Side-chain replacements in a minibinder against a Bifidobacterium M23 peptidase

The target was an M23 family metallopeptidase from Bifidobacterium, possibly a single domain of the protein.

Target sequence: MQISDIRNSNTSNSAADRQCRTRMVLPVADAHISKPFDPPSVRWATGHRGVDITAETGAVLIAPDDGVISFNGTVAGKDVISIKHADGLTSTFEPAHSDLETGAPVFRGKPFGVADGSSDHCLDFCVHWGVMDAYDDYLDPSTLILPRTIALKPVQVGD

Starting minibinder, 63 residues: SKAEKEKLAKEFFAYLKDLKKELEEAERQAGPKQKKQVKQFREFINRQESKTEKEFKEFMKKN

The two are predicted to dock like this:
């Protein structure tokens, strides 16, 4: 096998590539989760229905996966952006601002907005990322950024 | 406790009632681009309310 044969095999949609990657990417580059998922004991109680990610005001938000903008606006004093993903999951971000209109496509790992605006939860140093499934139940986003089981990864031959 | 969770439920449903009123008015006053977006959010809130009412009813039966 020649090294030159490898440089042109980089296609983004192969099934093997998706199985070897995380289901989603963290929506702020070079950041970490500062407050974990902590679901309420009952739906009407307080809790943490997503994660907080370190982000200064104006930090660029990148899409966790492909999708379309499904909500962009201010509701009850909170600046909110939502992305409906192709697999039926929905990501929600607050505080977030985007010039993209509802229906606009977004692409995994590409900018879609900024951590900016008003939120009663993240005042200056975080963005809240929530994920819902198709049944309107919240998921722990930290599980979506972990590597999947790698069943098709090539075995490395030793020296 | 049961009493604390019941109090929180009353507060939560009162909040949703007020939010739904605001969203209905916002939808009536919205321009074409915003109207569909506001309607979709109002429908989401309605689904959350229905699901929560069902879960609260089951909670009160079991406790």

All structures and effects on binding described here were computed, and none has been tested by experiment.

The first variant, A9M, was less likely to bind, by the model, than the starting design, which remained the template (the best design so far, on which each variant was built). In the binder's first helix, A9 had rested against the target's W44. Methionine may have been too long for that space, but the model could not place the variant reliably, so its contacts were unknown.

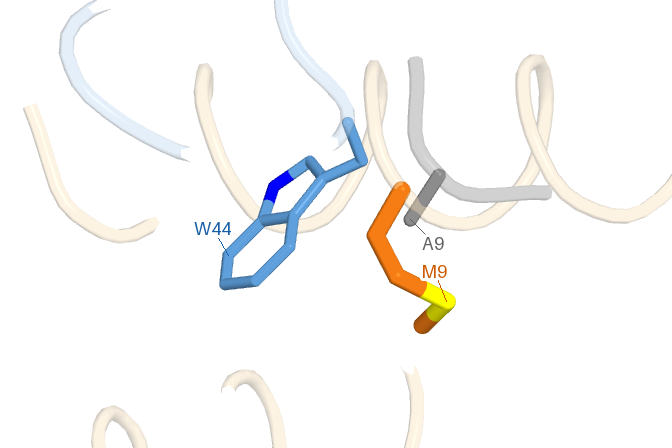
A9M beside target W44, with the old side chain in gray, the new one in orange and the target in blue. Dashes in these pictures mark polar contacts in a single prediction; only those that persist from model to model count as bonds in the text.

T52W, in the second helix, lowered the predicted chance of binding. The binder's T52 had touched both R43 and W44 of the target. No dependable pose emerged with tryptophan, whose double ring plausibly crowded a spot that suited the compact threonine.

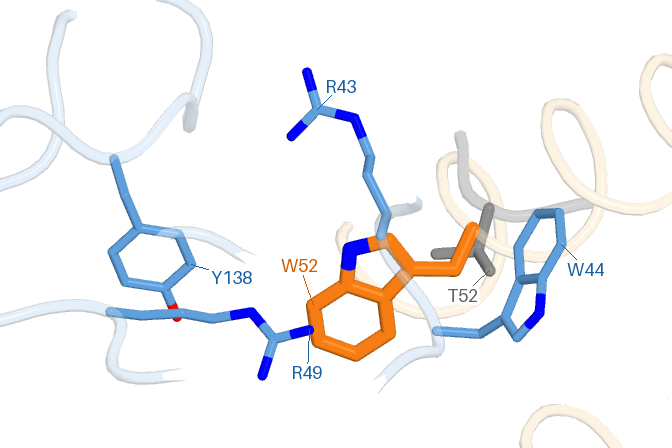
T52W with target R43, W44, R49 and Y138.

With F12K and K33V together, the model judged binding less likely. The binder's F12 had lain against target W44, while K33, in the second helix, had formed a salt bridge with target E101. The variant gave up both an aromatic surface and a charge pair, and its position on the target was uncertain. Either loss could have mattered.

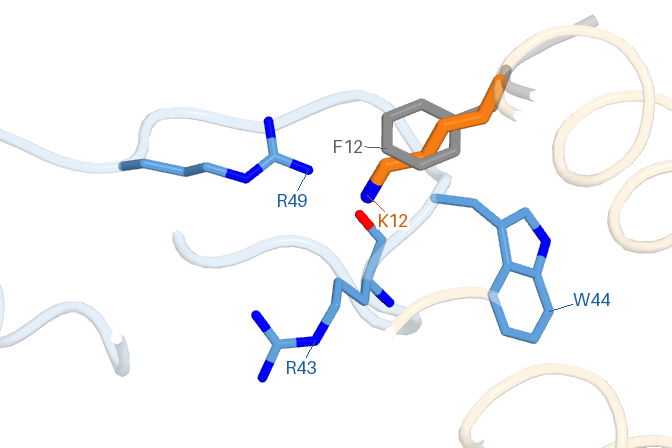
F12K laid onto the template's pose, near target R43, W44 and R49.

Pairing F12M with F59G made binding less likely in the model. These two phenylalanines, one from each helix, had both met target W44. Methionine is nonpolar but lacks a flat ring, and glycine has no side chain, so the tryptophan probably lost some cover. There was no trustworthy pose to confirm this.

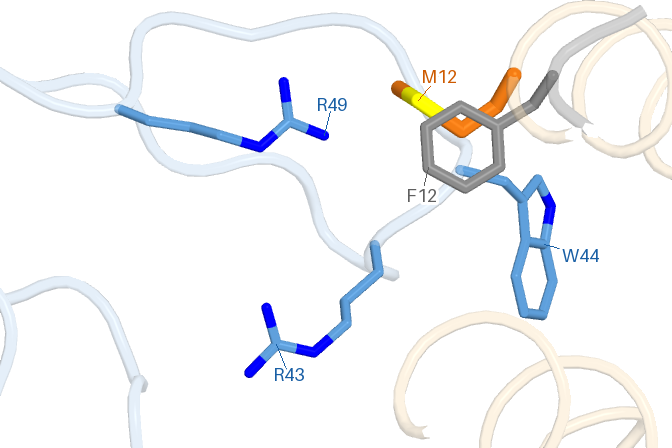
F12M near target R43, W44 and R49.

The next variant combined K51R, E55D and F59L and was predicted to be less likely to bind. The binder's K51 had formed a salt bridge with target D137, hydrogen-bonded to the backbone of Y135 and lain alongside R43 despite their shared positive charge. Binder E55 had paired with that arginine, and F59 had touched target W44. Each replacement kept its charge or nonpolar character, which suggested that reach and shape mattered too, though the new contacts could not be established.

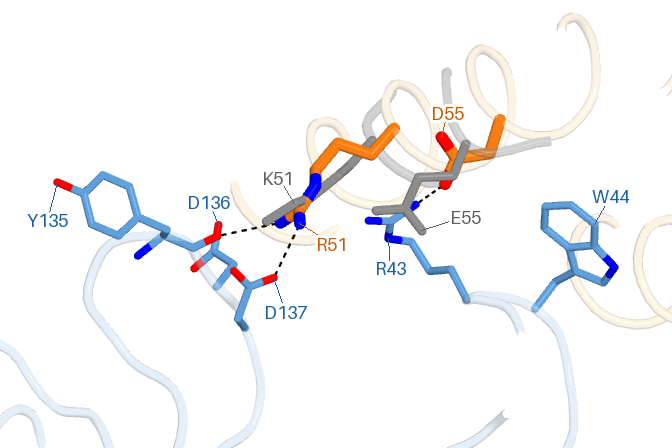
K51R and E55D with target R43, W44, Y135, D136 and D137.

F56E with F59R reduced the modelled likelihood of binding. Both rings had contacted target W44 from the end of the second helix. Charged groups are costly to withdraw from water and may have made poor substitutes in this nonpolar cluster. The model did not settle on a bound arrangement.

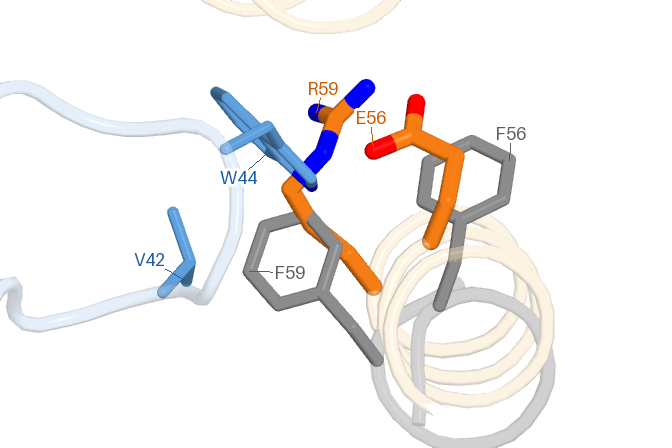
F56E and F59R beside target V42 and W44.

At the same positions, F56Y and F59Y left the design about as likely to bind, by the model, and the starting design stayed the template. Both tyrosines met target W44 as the phenylalanines had. Tyrosine keeps the ring and adds a hydroxyl, so these sites appeared to accept some polarity when the aromatic surface remained.

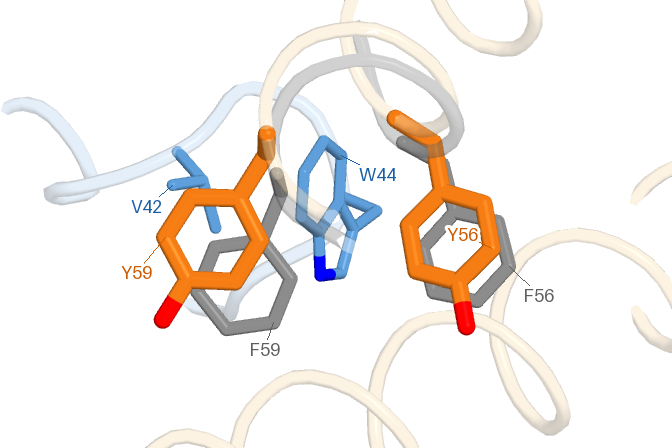
F56Y and F59Y beside target V42 and W44.

L23F made the design far more likely to bind, by the model, and this variant became the template. In the first helix, L23 had made no consistent contact with the target, whereas F23 reached its F71 and V75, two nonpolar strand residues. The larger ring probably filled space that leucine left open. Binder E22 also gained a hydrogen bond to the backbone of target A76. The improvement came despite losses elsewhere: binder Q37 and T52 no longer nestled against target N72 and R43, respectively, and binder Q48 lost its hydrogen bond to the backbone of target D136.

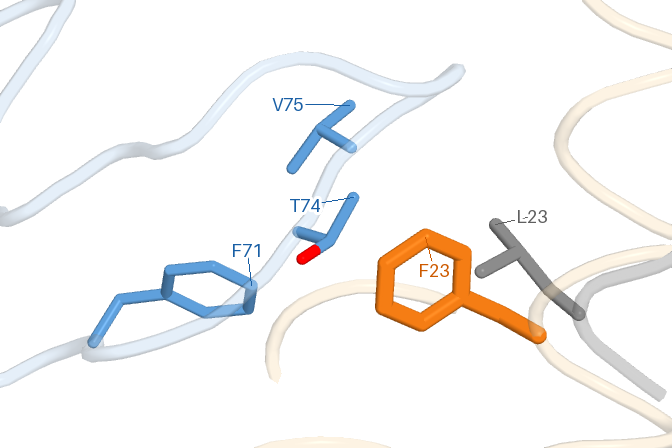
L23F with target F71, T74 and V75.

Adding A26Q and Q34K raised the predicted likelihood of binding, and both were carried into the template. Neither original residue had engaged the target steadily. Now Q26, in the first helix, hydrogen-bonded to the backbone of target T74, and K34, in the second, to that of target N72. Long polar side chains seemed well suited to reaching these backbone groups beside the nonpolar patch, although their separate contributions were not tested.

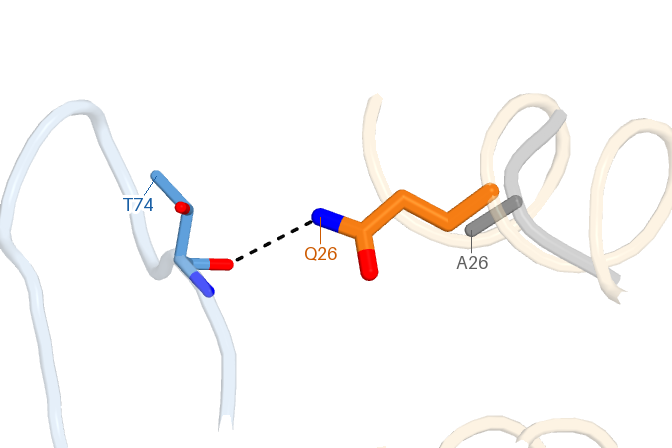
A26Q beside target T74.

A variant carrying F44M and F56Y was less likely to bind than this template, according to the model. In the second helix, F44 had lain against target M132 and D136, but methionine only grazed D136. Binder Y56 kept the contact with target W44. The lost packing at position 44 was the likelier cause, since Y56 had appeared earlier without evident harm. Polar contacts gained from binder Q48 and K51 to target D136 and D137 evidently did not compensate.

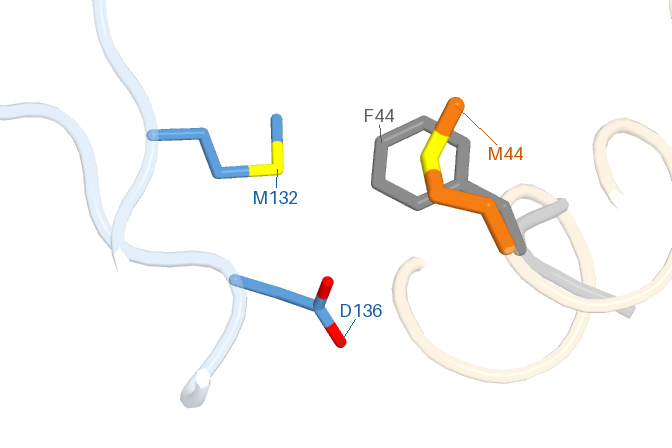
F44M with target M132 and D136.

L8F, A9L and R47Y together left the design far less likely to bind in the model. Binder L8 and A9 had sat against target A45 and W44, respectively, and binder R47 had formed a salt bridge with target D136. Two larger side chains may have crowded the W44 loop, while tyrosine removed the charge needed for the bridge. With no credible pose, these explanations could not be separated.

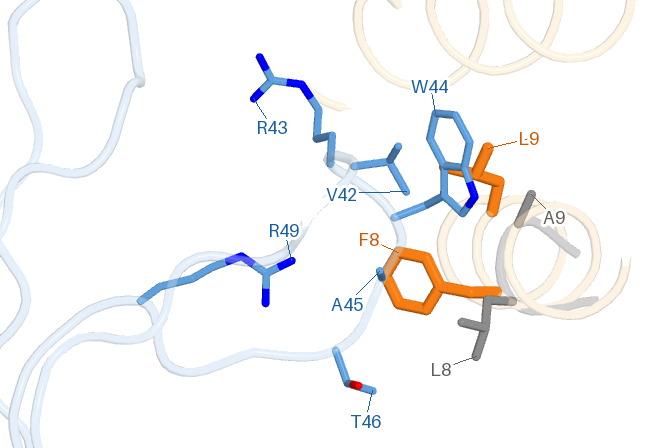
L8F and A9L laid onto the template's pose, with target residues including R43, W44, A45 and T46.

For L8Y, Q37H and Q48R, the computed chance of binding fell sharply. Binder Y8 merely brushed target W44, where leucine had met A45. Binder Q37 had touched target F71 and hydrogen-bonded to the backbone of N72, but histidine lay against target T102 instead. Binder Q48 had hydrogen-bonded to target R43, whereas arginine brought a positive charge close to target R49. All three positions thus lost their earlier contacts, and repulsion may have added to the cost.

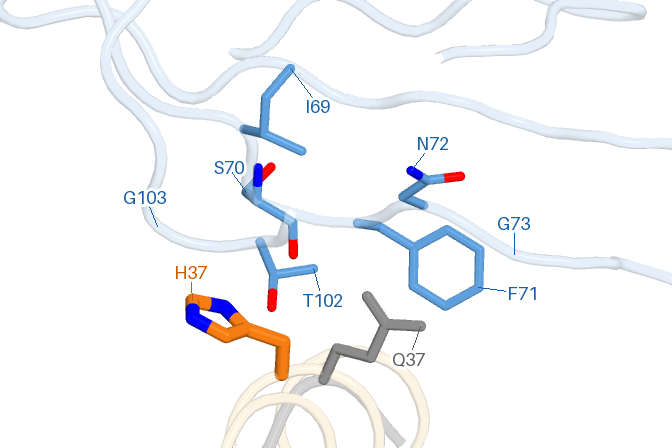
Q37H with target residues including F71, N72 and T102.

The model rated L8A with L19F as less likely to bind. Shortening binder L8 removed its contact with target A45 and left only a faint touch on W44. Farther along the first helix, L19 had skimmed target V75 and A76, and F19 now pressed against V75. However, binder F23 lost both target F71 and V75, and binder E22 lost its hydrogen bond to target A76. The new ring may have displaced a useful neighbor, though L8A could also have been responsible.

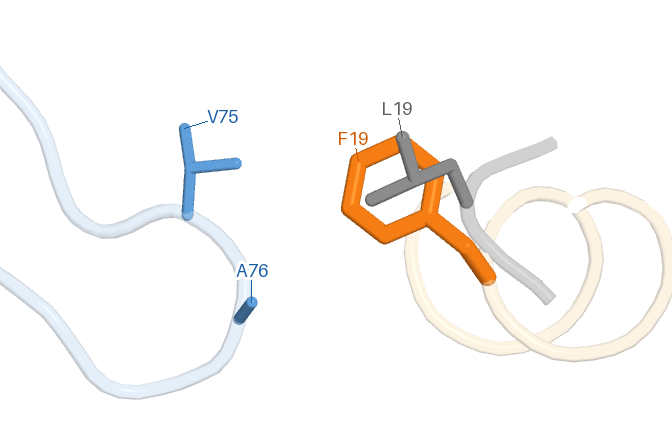
L19F beside target V75 and A76.

K5L, F56Y and F59W produced a variant more likely to bind, by the model, and it became the template. Position 5, early in the first helix, hydrogen-bonded to target W44 through its backbone, so leucine preserved that bond. Binder Y56 and W59 both stayed against W44, and the salt bridge from binder K51 to target D137 reappeared. The broader ring at 59 or the nonpolar leucine might have suited the tryptophan's surroundings, but the largely unchanged contacts did not single out a cause.

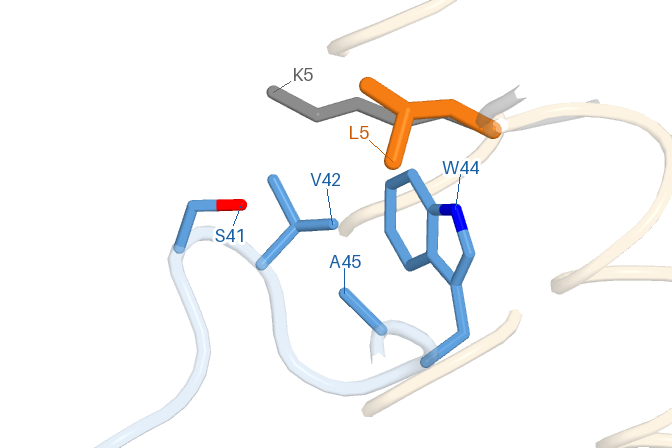
K5L with target S41, V42, W44 and A45.

After F23Y and Y56W, binding was predicted to be far less likely. Binder Y23 had no stable contact where phenylalanine had met target F71 and V75, while W56 still touched target W44. This pointed toward position 23, where a hydroxyl may have been hard to bury against a nonpolar surface. A cost from the extra bulk at 56 could not be excluded.

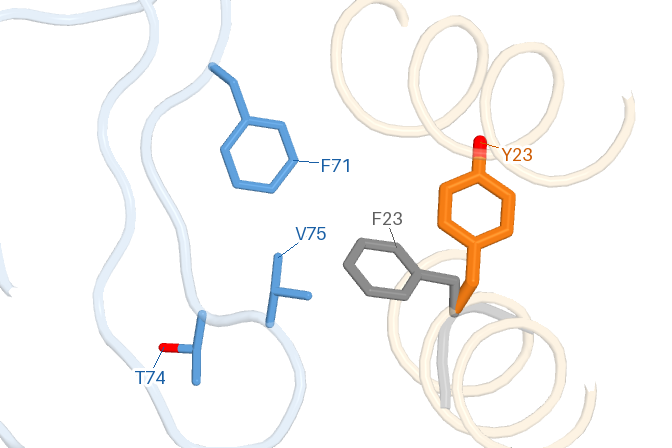
F23Y with target F71, T74 and V75.

Q48E left the modelled likelihood of binding essentially unchanged and was not kept. The hydrogen bond from binder Q48 to target R43 became a salt bridge, while the bridge between binder K51 and target D137 disappeared. These changes may have offset each other, or the new charge pair may have gained little over its interactions with water.

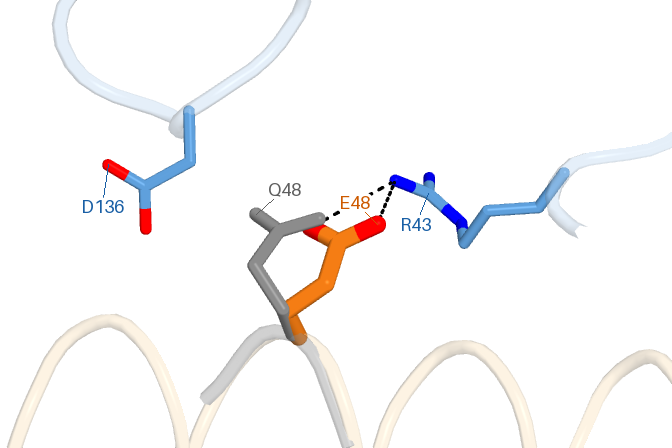
Q48E near target R43 and D136.

The F41M variant was about as likely to bind as the template, by the model, and was set aside. From the second helix, F41 had contacted target F71 and V75, and methionine retained only F71. A flexible nonpolar side chain seemed sufficient here, perhaps because binder F23 still covered V75.

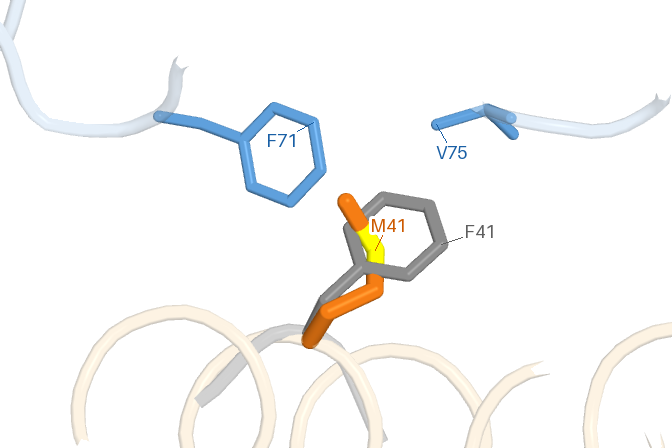
F41M beside target F71 and V75.

Y15I made no clear difference to the predicted chance of binding, so the template stood. In the first helix, Y15 had only glanced against target A76, and isoleucine made no lasting contact, consistent with a peripheral position. Binder K51 lost its bridge to target D137 and binder E55 its packing against target R43, suggesting that neither contact was decisive.

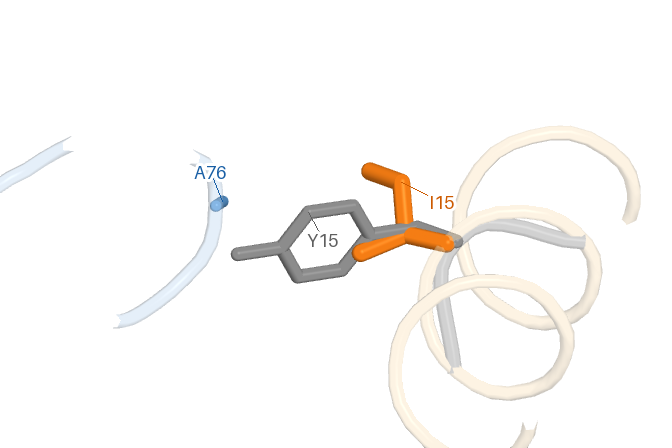
Y15I near target A76.

F23L, which restored the original leucine, made the design less likely to bind in the model. The phenylalanine's contacts with target F71 and V75 dwindled to a light touch on V75. Binder L19 settled against V75 and binder Q48 gained a hydrogen bond to the backbone of target D136, apparently without making up the loss. Single replacements in both directions therefore supported phenylalanine at position 23.

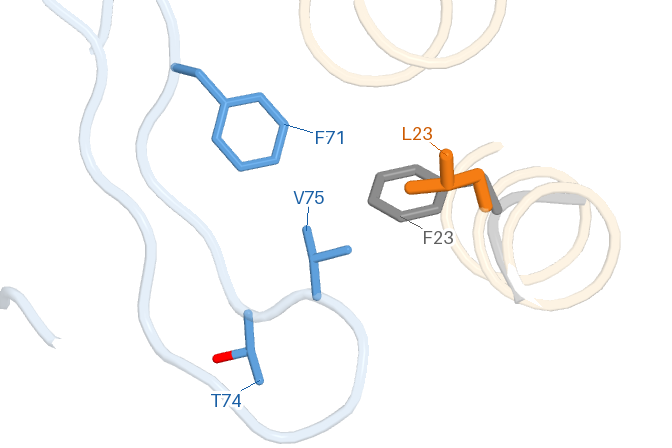
F23L with target F71, T74 and V75.

The best design overall carried K5L, L23F, A26Q, Q34K, F56Y and F59W. By the model, it was far more likely to bind than the starting design, and its interface was predicted with confidence.

Final sequence: SKAELEKLAKEFFAYLKDLKKEFEEQERQAGPKKKKQVKQFREFINRQESKTEKEYKEWMKKN

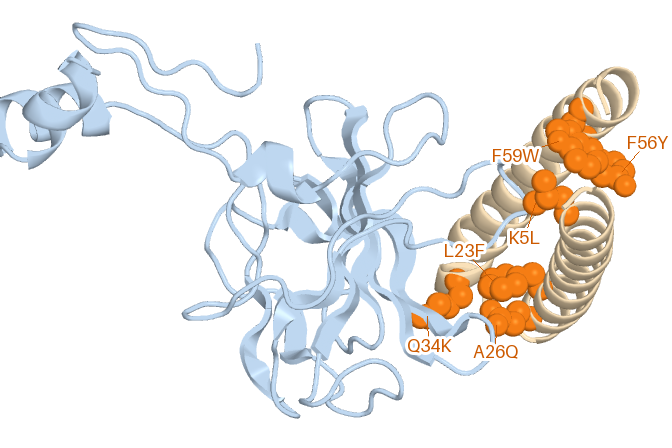
The whole final complex, with the target in pale blue, the binder in pale orange and the side chains that differ from the start as orange spheres.

The predictions favored a binder that covered two nonpolar areas of the target. At the first, target F71 and V75, the clearest preference was for phenylalanine at binder position 23, supported by phenylalanine or methionine at 41. Around this patch, the favored design used binder E22, Q26, K34 and Q37 to hydrogen-bond to the target's backbone. At the second, target W44 and its loop, it used aromatic rings at binder positions 12, 56 and 59, compact residues at 9 and 52, leucine at 8 and the backbone of position 5. Between these areas, binder F44 covered target M132 and D136, the binder's positive R47 and K51 met target D136 and D137, and its E55 and either glutamine or glutamate at 48 met target R43.

The predictions disfavored added bulk at binder positions 9 and 52, and leucine at 23. On the less direct evidence of combined replacements, they also argued against charged or ring-free substitutes for the aromatics around target W44, tyrosine at binder position 23, a competing ring at 19, methionine at 44, arginine at 48, and giving up the contacts made by binder L8, Q37 and R47.